Mutations in a minibinder modelled against a DUF5329 domain

A surface that mixes lysines with aromatic rings and a polar loop poses a chemical problem: a binder must cover the nonpolar patches without leaving charges or hydrogen-bonding groups stranded. Here that surface belongs to a DUF5329 domain-containing protein from Endozoicomonas, and the binder is a helical protein of 72 residues. All structures and effects reported below come from computation, not measurement.

Target sequence: MKIFSLTFLLLINISVLNNAYAETPSSEIDHLIAYVARSNCDFIRNGSSHPSSEAVEHMQNKYKYFRKKIKTAEQFIEMSASKSTLSGKPYWIKCPDRKEVPSQAWLLEELSRYRQNK

Starting binder: ESLFDGMFRLLERAFPDPRDFRAFERAGRRFVREVRRRHPGLPEDALFQRFLAFTRRFVAERGIPSGRIMAI

A model of the two together, with the target as the first chain:
């Protein structure tokens, strides 16, 4: 007589777990922008160094202009923060006491951490 | 808004001389129209890549200072 009750509770639990793992691309993109904004890093485009505030502005401008193509955080990183659209030259990031790294790798690593801690 | 409208706004801010940007915008919009007319089935991504190549050629041929342009 309790088999129906156990099956019902299991179905509810599956539904709740699935909803708990859902993240929106906009929340991931917002996190990445905030991560850049809070960084104490230099952002290098075409050999010129920029503070984090200018990097945020640049990424937000590209995001605004390319938003129809950007559906995922990975696409945001690729299209807005990884390389020059015109030259294809990679963007670089130099943080204090750390070696220079490609902007794409640095942001993909943070995206991975964000997803693991959710 | 199309990818071309967004790119034109970014490029306007990067061209050192507004007269060069106005000439570029006229030529660039004409280029996009002509490619679409000649190749109506061309995917939008491929058309955008042709527009980027046109942009690089336009600035190189005219000696337009392009440091900010090429950083976009």
């Amino acid at each position: 007589m309790k088999i129906f009750s156990l099956t019902f509770l299991l179905l509810i639990n599956i539904s709740v777990l699935n909803n708990a793992y859902a993240e929106t691309p906009s929340s991931e993109i917002d996190h990445l922008i905030a991560y850049v904004a809070r960084s104490n890093c230099d952002f290098i485009r075409n050999g010129s160094s920029h503070p984090s505030s200018e990097a945020v502005e640049h990424m937000q401008n590209k995001y605004k202009y390319f938003r129809k193509k950007i559906k995922t955080a990975e696409q945001f990183i690729e299209m807005s923060a990884s390389k020059s659209t015109l030259s294809g030259k990679p963007y670089w990031i130099k943080c204090p006491d750390r070696k220079e790294v490609p902007s794409q790798a640095w942001l993909l690593e943070e995206l991975s951490r964000y997803r693991q801690n959710k | 808004e199309s990818l071309f409208d967004g790119m034109f706004r970014l490029l306007e801010r990067a061209f050192p001389d507004p007269r060069d940007f106005r000439a570029f915008e006229r030529a660039g919009r004409r280029f996009v129209r002509e490619v679409r007319r000649r190749h109506p089935g061309l995917p939008e991504d491929a058309l955008f890549q042709r527009f980027l190549a046109f942009t690089r050629r336009f600035v190189a041929e005219r000696g337009i200072p392009s440091g900010r342009i090429m950083a976009i």

Each mutant is built on, and compared with, the best design so far, called the baseline. Residues belong to the binder unless marked as the target's.

(1) L52→I/R56→N/M70→Q/A71→L. L52 rests on target T85 and L86, and R56 hydrogen-bonds to that leucine's backbone. M70 lies against target L86 and S87, while the A71 backbone bonds to target Y91. The predicted change in binding is a large decrease. No reliable pose emerges, but disturbing several contacts with one target loop is a plausible cause.

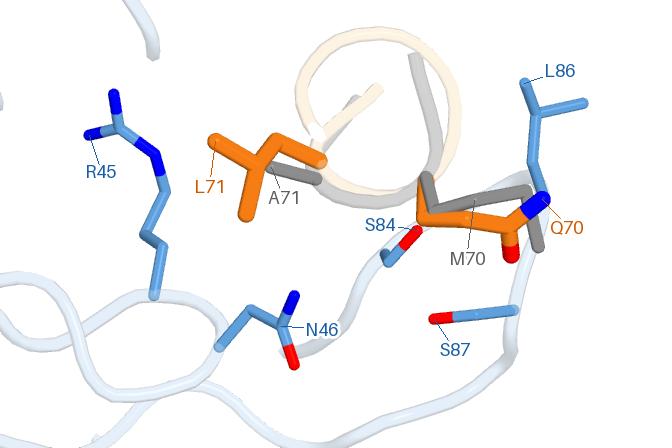
M70→Q and A71→L near target R45, N46, S84, L86 and S87, with old side chains gray, new ones orange and target residues blue. Throughout, dashed lines are the polar contacts of just the one model drawn; the text counts only contacts that most of the models share.

(2) E1→D/L11→I/G67→D/A71→I. E1 and L11 graze target K68 and L86, respectively, and the backbones of G67 and A71 bond to target N46 and Y91. This binder is predicted to be much weaker than the baseline. Its placement is uncertain, though position 67 may have little room for a side chain.

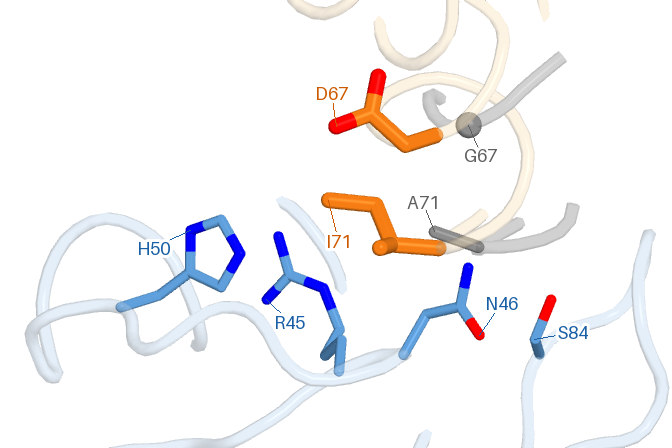
A71→I and G67→D near target R45, N46, H50 and S84.

(3) L10→W/R13→M/L52→F/I72→T. L10 sits against target Y65 and F66, R13 pairs with target E57, and L52 meets target T85 and L86. The terminal I72 touches target L86 and bonds through its backbone to target K62 and Y91. In short, far worse binding is expected. No dependable complex forms, perhaps because two large rings crowd spaces that fit leucine.

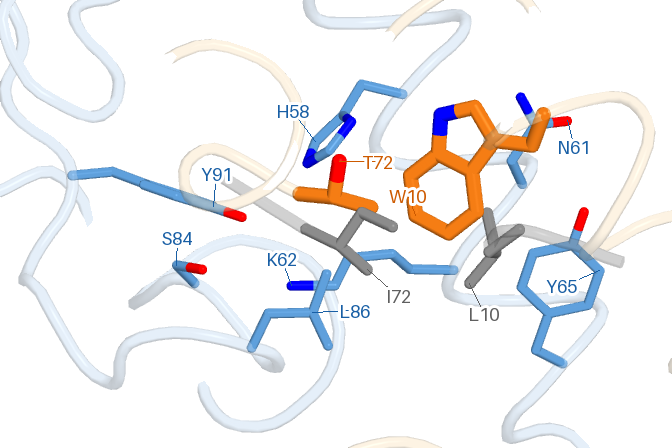
I72→T and L10→W near target H58, K62, Y65, L86 and Y91.

(4) R9→T/R13→F/F48→Y/L52→E. R9 leans on target Y65 and R13 pairs with target E57, while F48 and L52 together cover target F66, T85 and L86. According to the prediction, this mutant binds far worse than the baseline. The pose is unresolved, but a carboxylate at 52 could be costly to bury against leucine.

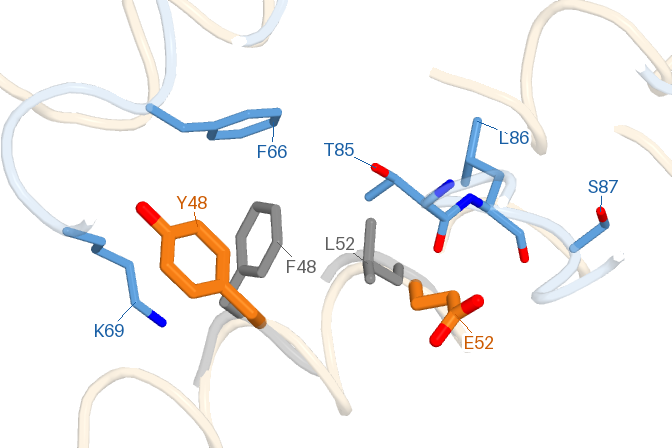
L52→E and F48→Y, overlaid on the baseline pose, near target F66, T85 and L86.

(5) S2→M/G6→W/L10→R/I69→H. S2 and G6 brush target Y65, I69 brushes target L86, and L10 contacts target Y65 and F66. Predicted affinity worsens sharply, with no trustworthy pose. Tryptophan may be too bulky here, and arginine brings positive charge toward a lysine-rich helix.

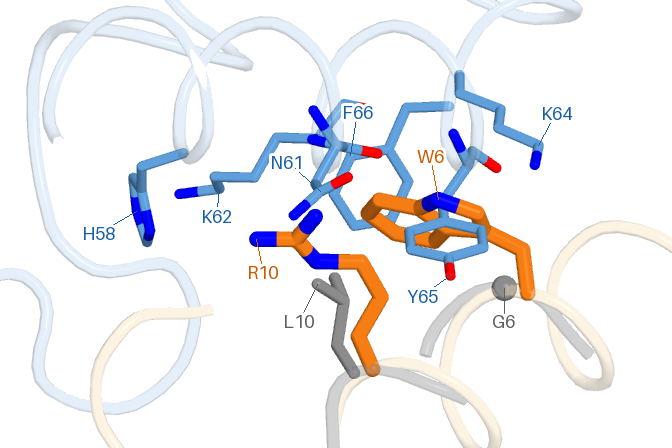
L10→R and G6→W, overlaid on the baseline pose, near target K62, K64, Y65 and F66.

(6) R13→N/G67→Y/A71→Y. R13 forms a salt bridge with target E57, and G67 and A71 make backbone bonds to target N46 and Y91. The computed effect is a large drop in binding. The binder finds no settled position, possibly because the tyrosines hold its last helix away from the target.

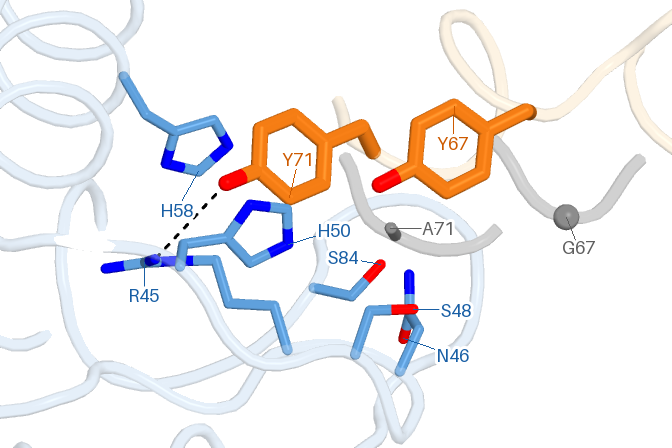
A71→Y and G67→Y near target R45, N46, S48 and H50.

(7) R9→D. This first-helix arginine lies against target Y65. The mutant is predicted to be a weaker binder than the baseline. D9 gains a salt bridge with target K64, but neighboring contacts shift: L10 leaves target Y65 and L3 leaves target F66, while M7 and F48 reach target Y65. The exposed ion pair apparently does not repay the rearrangement.

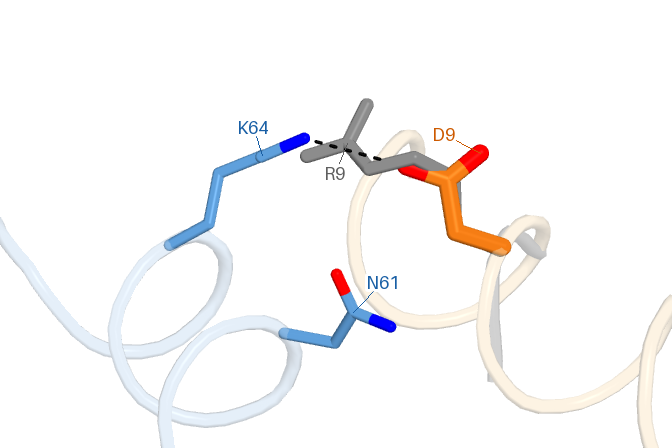
R9→D near target N61 and K64, with the earlier binder overlaid on the new pose.

(8) D45→Y. This third-helix aspartate forms a salt bridge with target K69. Put briefly, worse binding is predicted. Y45 only skims the lysine, and since nothing else is mutated, the lost charge pair is the likely cause.

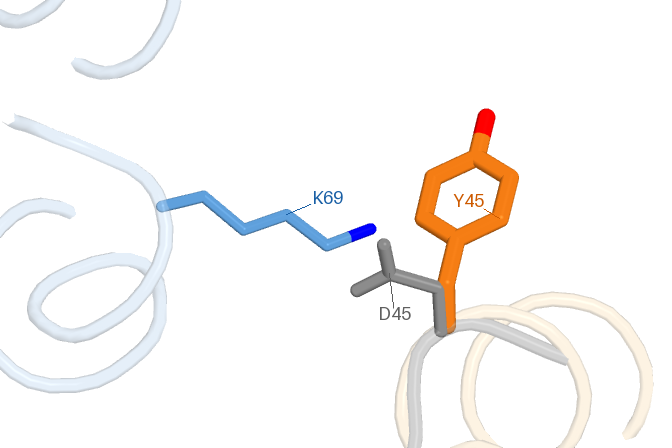
D45→Y near target K69, with the earlier binder overlaid on the new pose.

(9) L3→D/L10→V/F48→S/I69→P. L3, L10 and F48 surround target F66, and I69 lightly touches target L86. The prediction has this mutant binding much worse than the baseline, without a credible pose. Smaller side chains may uncover the aromatic patch, and proline may distort the last helix.

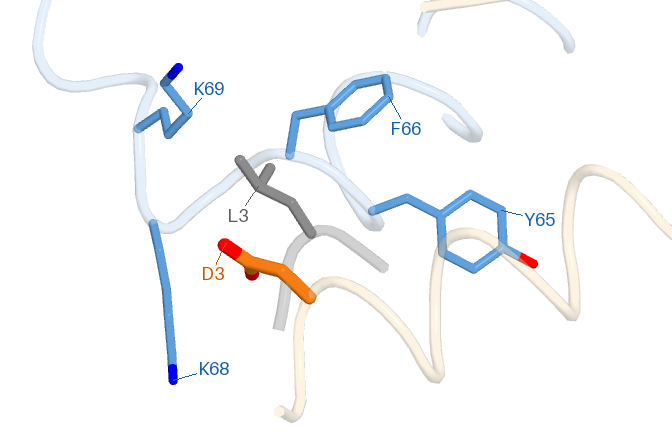
L3→D, overlaid on the baseline pose, near target Y65, F66, K68 and K69.

(10) S2→Q/L3→R/L11→G/D45→A. S2 and L11 make marginal contacts, L3 rests on target F66 and K69, and D45 pairs with that lysine. Modelled affinity worsens. R3 lies against target Y65 and bonds to its backbone, Q2 and G11 make no lasting contact, and A45 cannot form the salt bridge. That loss may contribute, as in mutant 8.

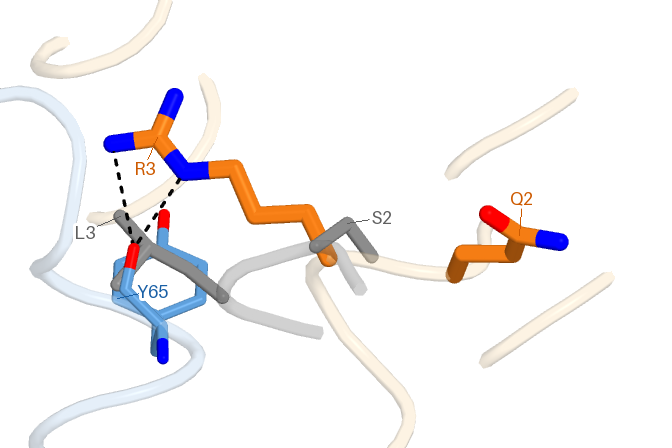
L3→R and S2→Q near target Y65, with the earlier binder overlaid on the new pose.

(11) I72→Y. The isoleucine touches target L86, and its backbone bonds to target K62 and Y91. The predicted change in binding is a steep decrease. This single mutation leaves no reliable pose, suggesting that a large ring does not fit where the chain ends.

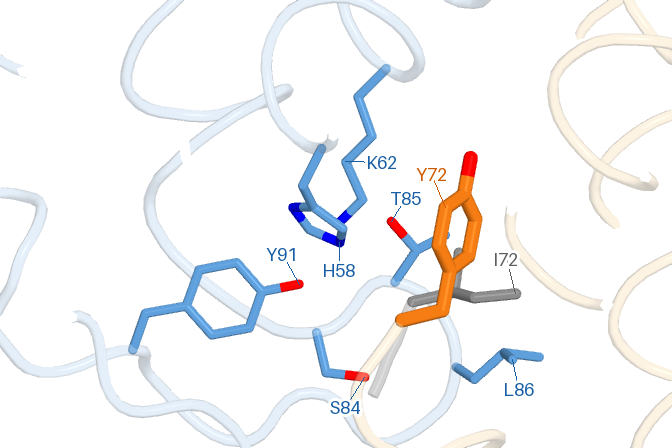
I72→Y near target H58, K62, L86 and Y91.

(12) I72→T. The same isoleucine, beside target K62, L86 and Y91, is replaced again. This binder is predicted to be stronger than the baseline and takes its place. The T72 backbone bonds to target S84 and to the main chain of target T85 and L86, while L10 gains contact with target K62 and R56 with target L86. A compact, branched residue probably lets the terminus settle against the loop. Mutant 3 thus concealed a mutation that is favorable alone.

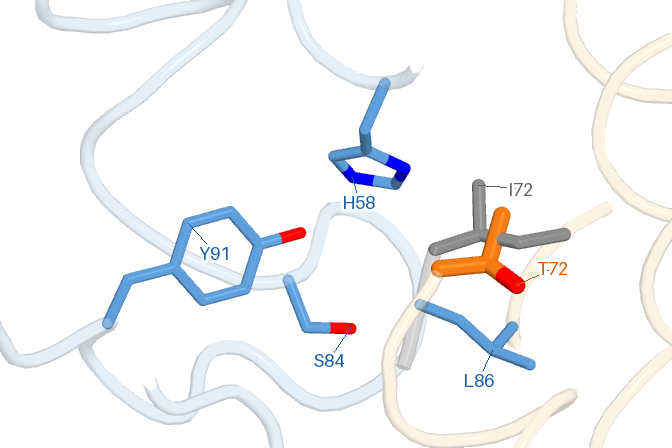
I72→T near target H58, S84, L86 and Y91.

(13) L3→E/R13→A/A71→E. L3 contacts target F66 and K69, R13 pairs with target E57, and A71 now rests against target R45. In brief, better binding is expected, and all three mutations join T72 in the baseline. E3 keeps leucine's contacts and adds a salt bridge to target K69. E71 pairs with target R45 and hydrogen-bonds to target H50, while A13 gives up its contact. Matching acids to basic partners plausibly outweighs that loss, although no mutation is isolated.

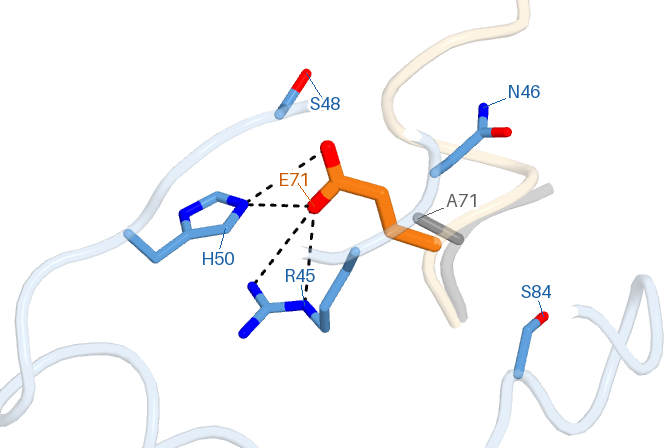
A71→E near target R45, N46, S48 and H50.

(14) S2→G/G6→L/D45→A/E71→Q. S2 has no lasting partner and G6 grazes target Y65, while D45 and E71 pair with target K69 and R45. According to the prediction, this mutant binds far worse than the baseline. The pose is indeterminate, but neutralizing two salt bridges is a reasonable explanation.

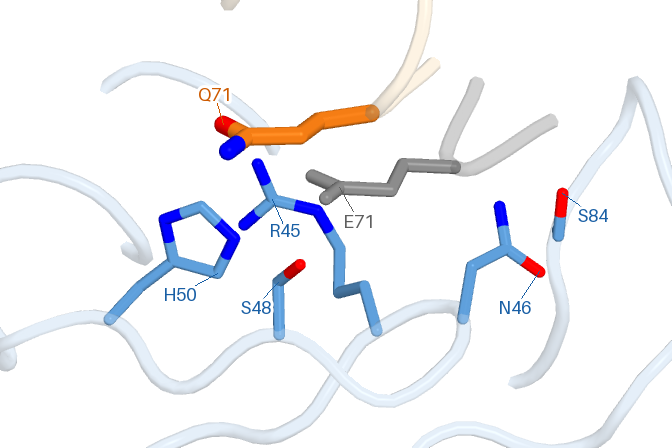
E71→Q near target R45, N46, S48 and H50.

(15) S2→A/D45→L/S66→I. S2 is free of the target, D45 pairs with target K69, and S66 brushes target N46. Predicted affinity falls greatly, and no convincing complex forms. The aspartate's charge is again missing, and isoleucine may also strain the loop before the last helix.

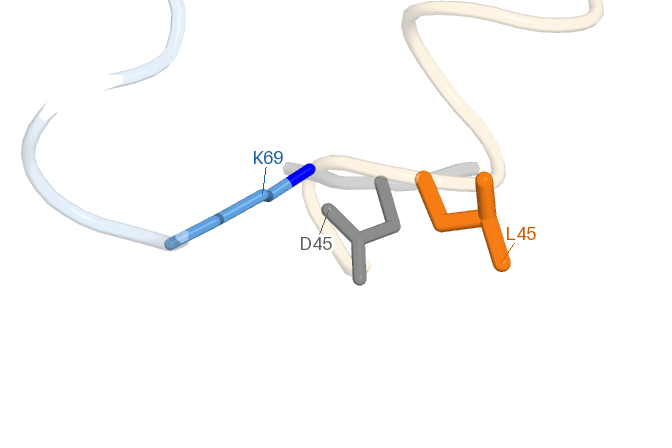
D45→L, overlaid on the baseline pose, near target K69.

(16) R9→D/L52→N/M70→L. R9 now has no stable partner, L52 covers target T85 and L86, and M70 lies against target L86 and S87. The computed effect is a large decrease in binding. D9 again pairs with target K64, and E3 switches from target K69 to K68. N52 loses target T85, and L70 keeps its backbone bonds but loses target L86. Thinner coverage of the loop probably contributes.

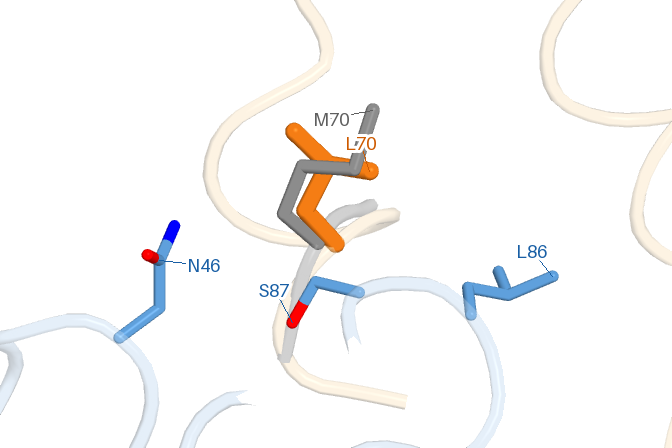
M70→L near target N46, L86 and S87.

(17) L10→M/G28→A/F48→Q/T72→I. L10 touches target Y65, G28 is away from the interface, and F48 rests on target F66 and T85. T72 now makes backbone bonds to target K62 and T85. The mutant is predicted to be a stronger binder and becomes the baseline, retaining E3, A13 and E71. M10 reaches target H58, N61 and K62, and Q48 lies against target Y65 and bonds to its backbone. The restored I72 touches target H58 and L86 and adds a backbone bond to target Y91. Nearby, F4 meets target Y65, R9 bonds to target N61 and E44 contacts target K68, though E3 loses its salt bridge. The gain may reflect this collective repacking, and A28 might stabilize its helix.

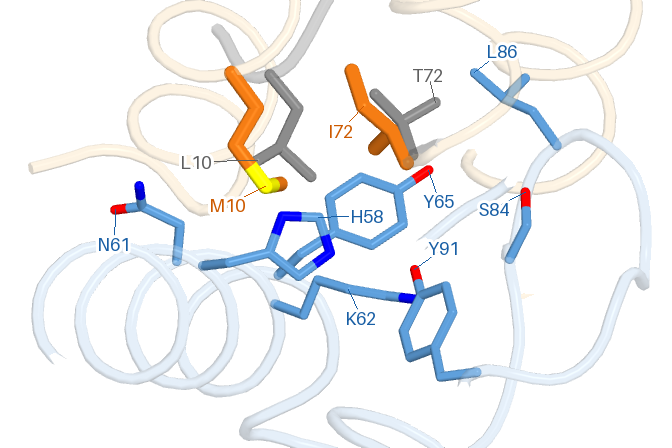
T72→I and L10→M near target H58, N61, K62, Y65 and L86.

(18) E44→I/R56→M/E71→K. E44 pairs with target K68, and R56 bonds to the backbone of target L86. E71 pairs with target R45 and bonds to target S48 and H50. In short, much worse binding is predicted. I44 detaches, M56 touches target L86 without the hydrogen bond, and K71 keeps target S48 but loses target R45 and H50. E3 takes over target K68, apparently too little compensation.

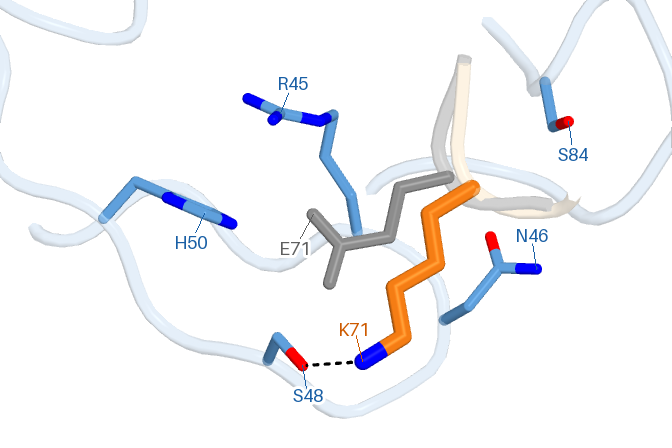
E71→K near target R45, N46, S48 and H50.

(19) G6→A/Q48→F/R68→K/E71→S. G6 grazes target N61, R68 grazes target S48 and H50, Q48 bonds to target Y65, and E71 links target R45, S48 and H50. The prediction has this mutant binding far worse than the baseline. A6 meets target Y65, F48 returns to target F66 and T85, and K68 makes no lasting contact. S71 still touches target R45 but lacks glutamate's salt bridge and side-chain hydrogen bonds. R9 and E44 also lose contacts, so the cost is probably shared.

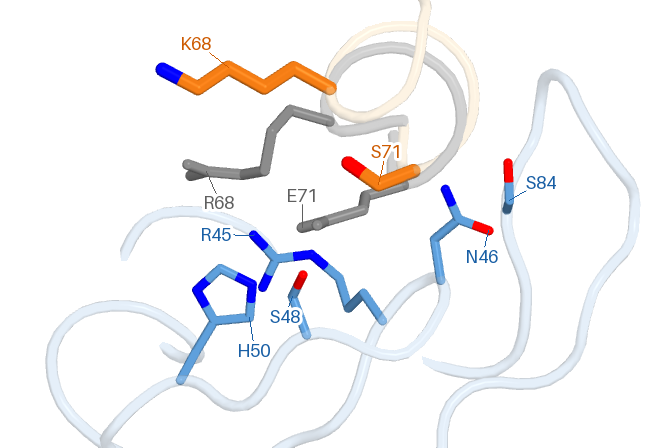
E71→S and R68→K near target R45, N46, S48 and H50.

The best design overall is mutant 17, which carries L3→E/L10→M/R13→A/G28→A/F48→Q/A71→E. It has a confidently modelled interface and is predicted to bind far better than the starting design.

Final binder: ESEFDGMFRMLEAAFPDPRDFRAFERAARRFVREVRRRHPGLPEDALQQRFLAFTRRFVAERGIPSGRIMEI

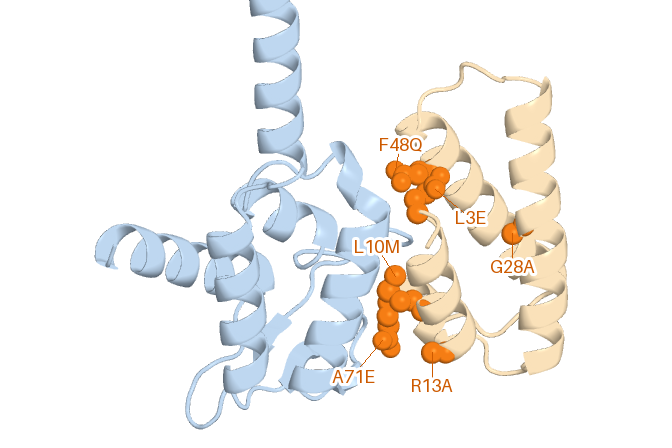
The final complex, with the target pale blue, the binder pale orange and side chains that differ from the start as orange spheres.

For this target, the predictions favor acids facing its basic residues: D45 at target K69, E44 at target K68 and E71 at target R45, with support from target S48 and H50. Only the preference at 45 is tested by a single mutation. Along the target helix, they favor F4, M7 and Q48 around target Y65 and a flexible M10 beside target H58, N61 and K62, although M10 and Q48 arrive together. The target loop is best covered by L52, T55 and M70, with R56 bonding to its backbone and G67 to target N46. Position 72 suits a compact, branched side chain, threonine or isoleucine depending on the surrounding design.

The predictions disfavor tyrosine at 72, removal of the charge at 45, and aspartate at 9 despite its salt bridge. Less certainly, since the evidence comes from combined mutations, they argue against large rings at 6, 10 and 67, polar replacements for L52, and exchanging E71 for a neutral or basic residue.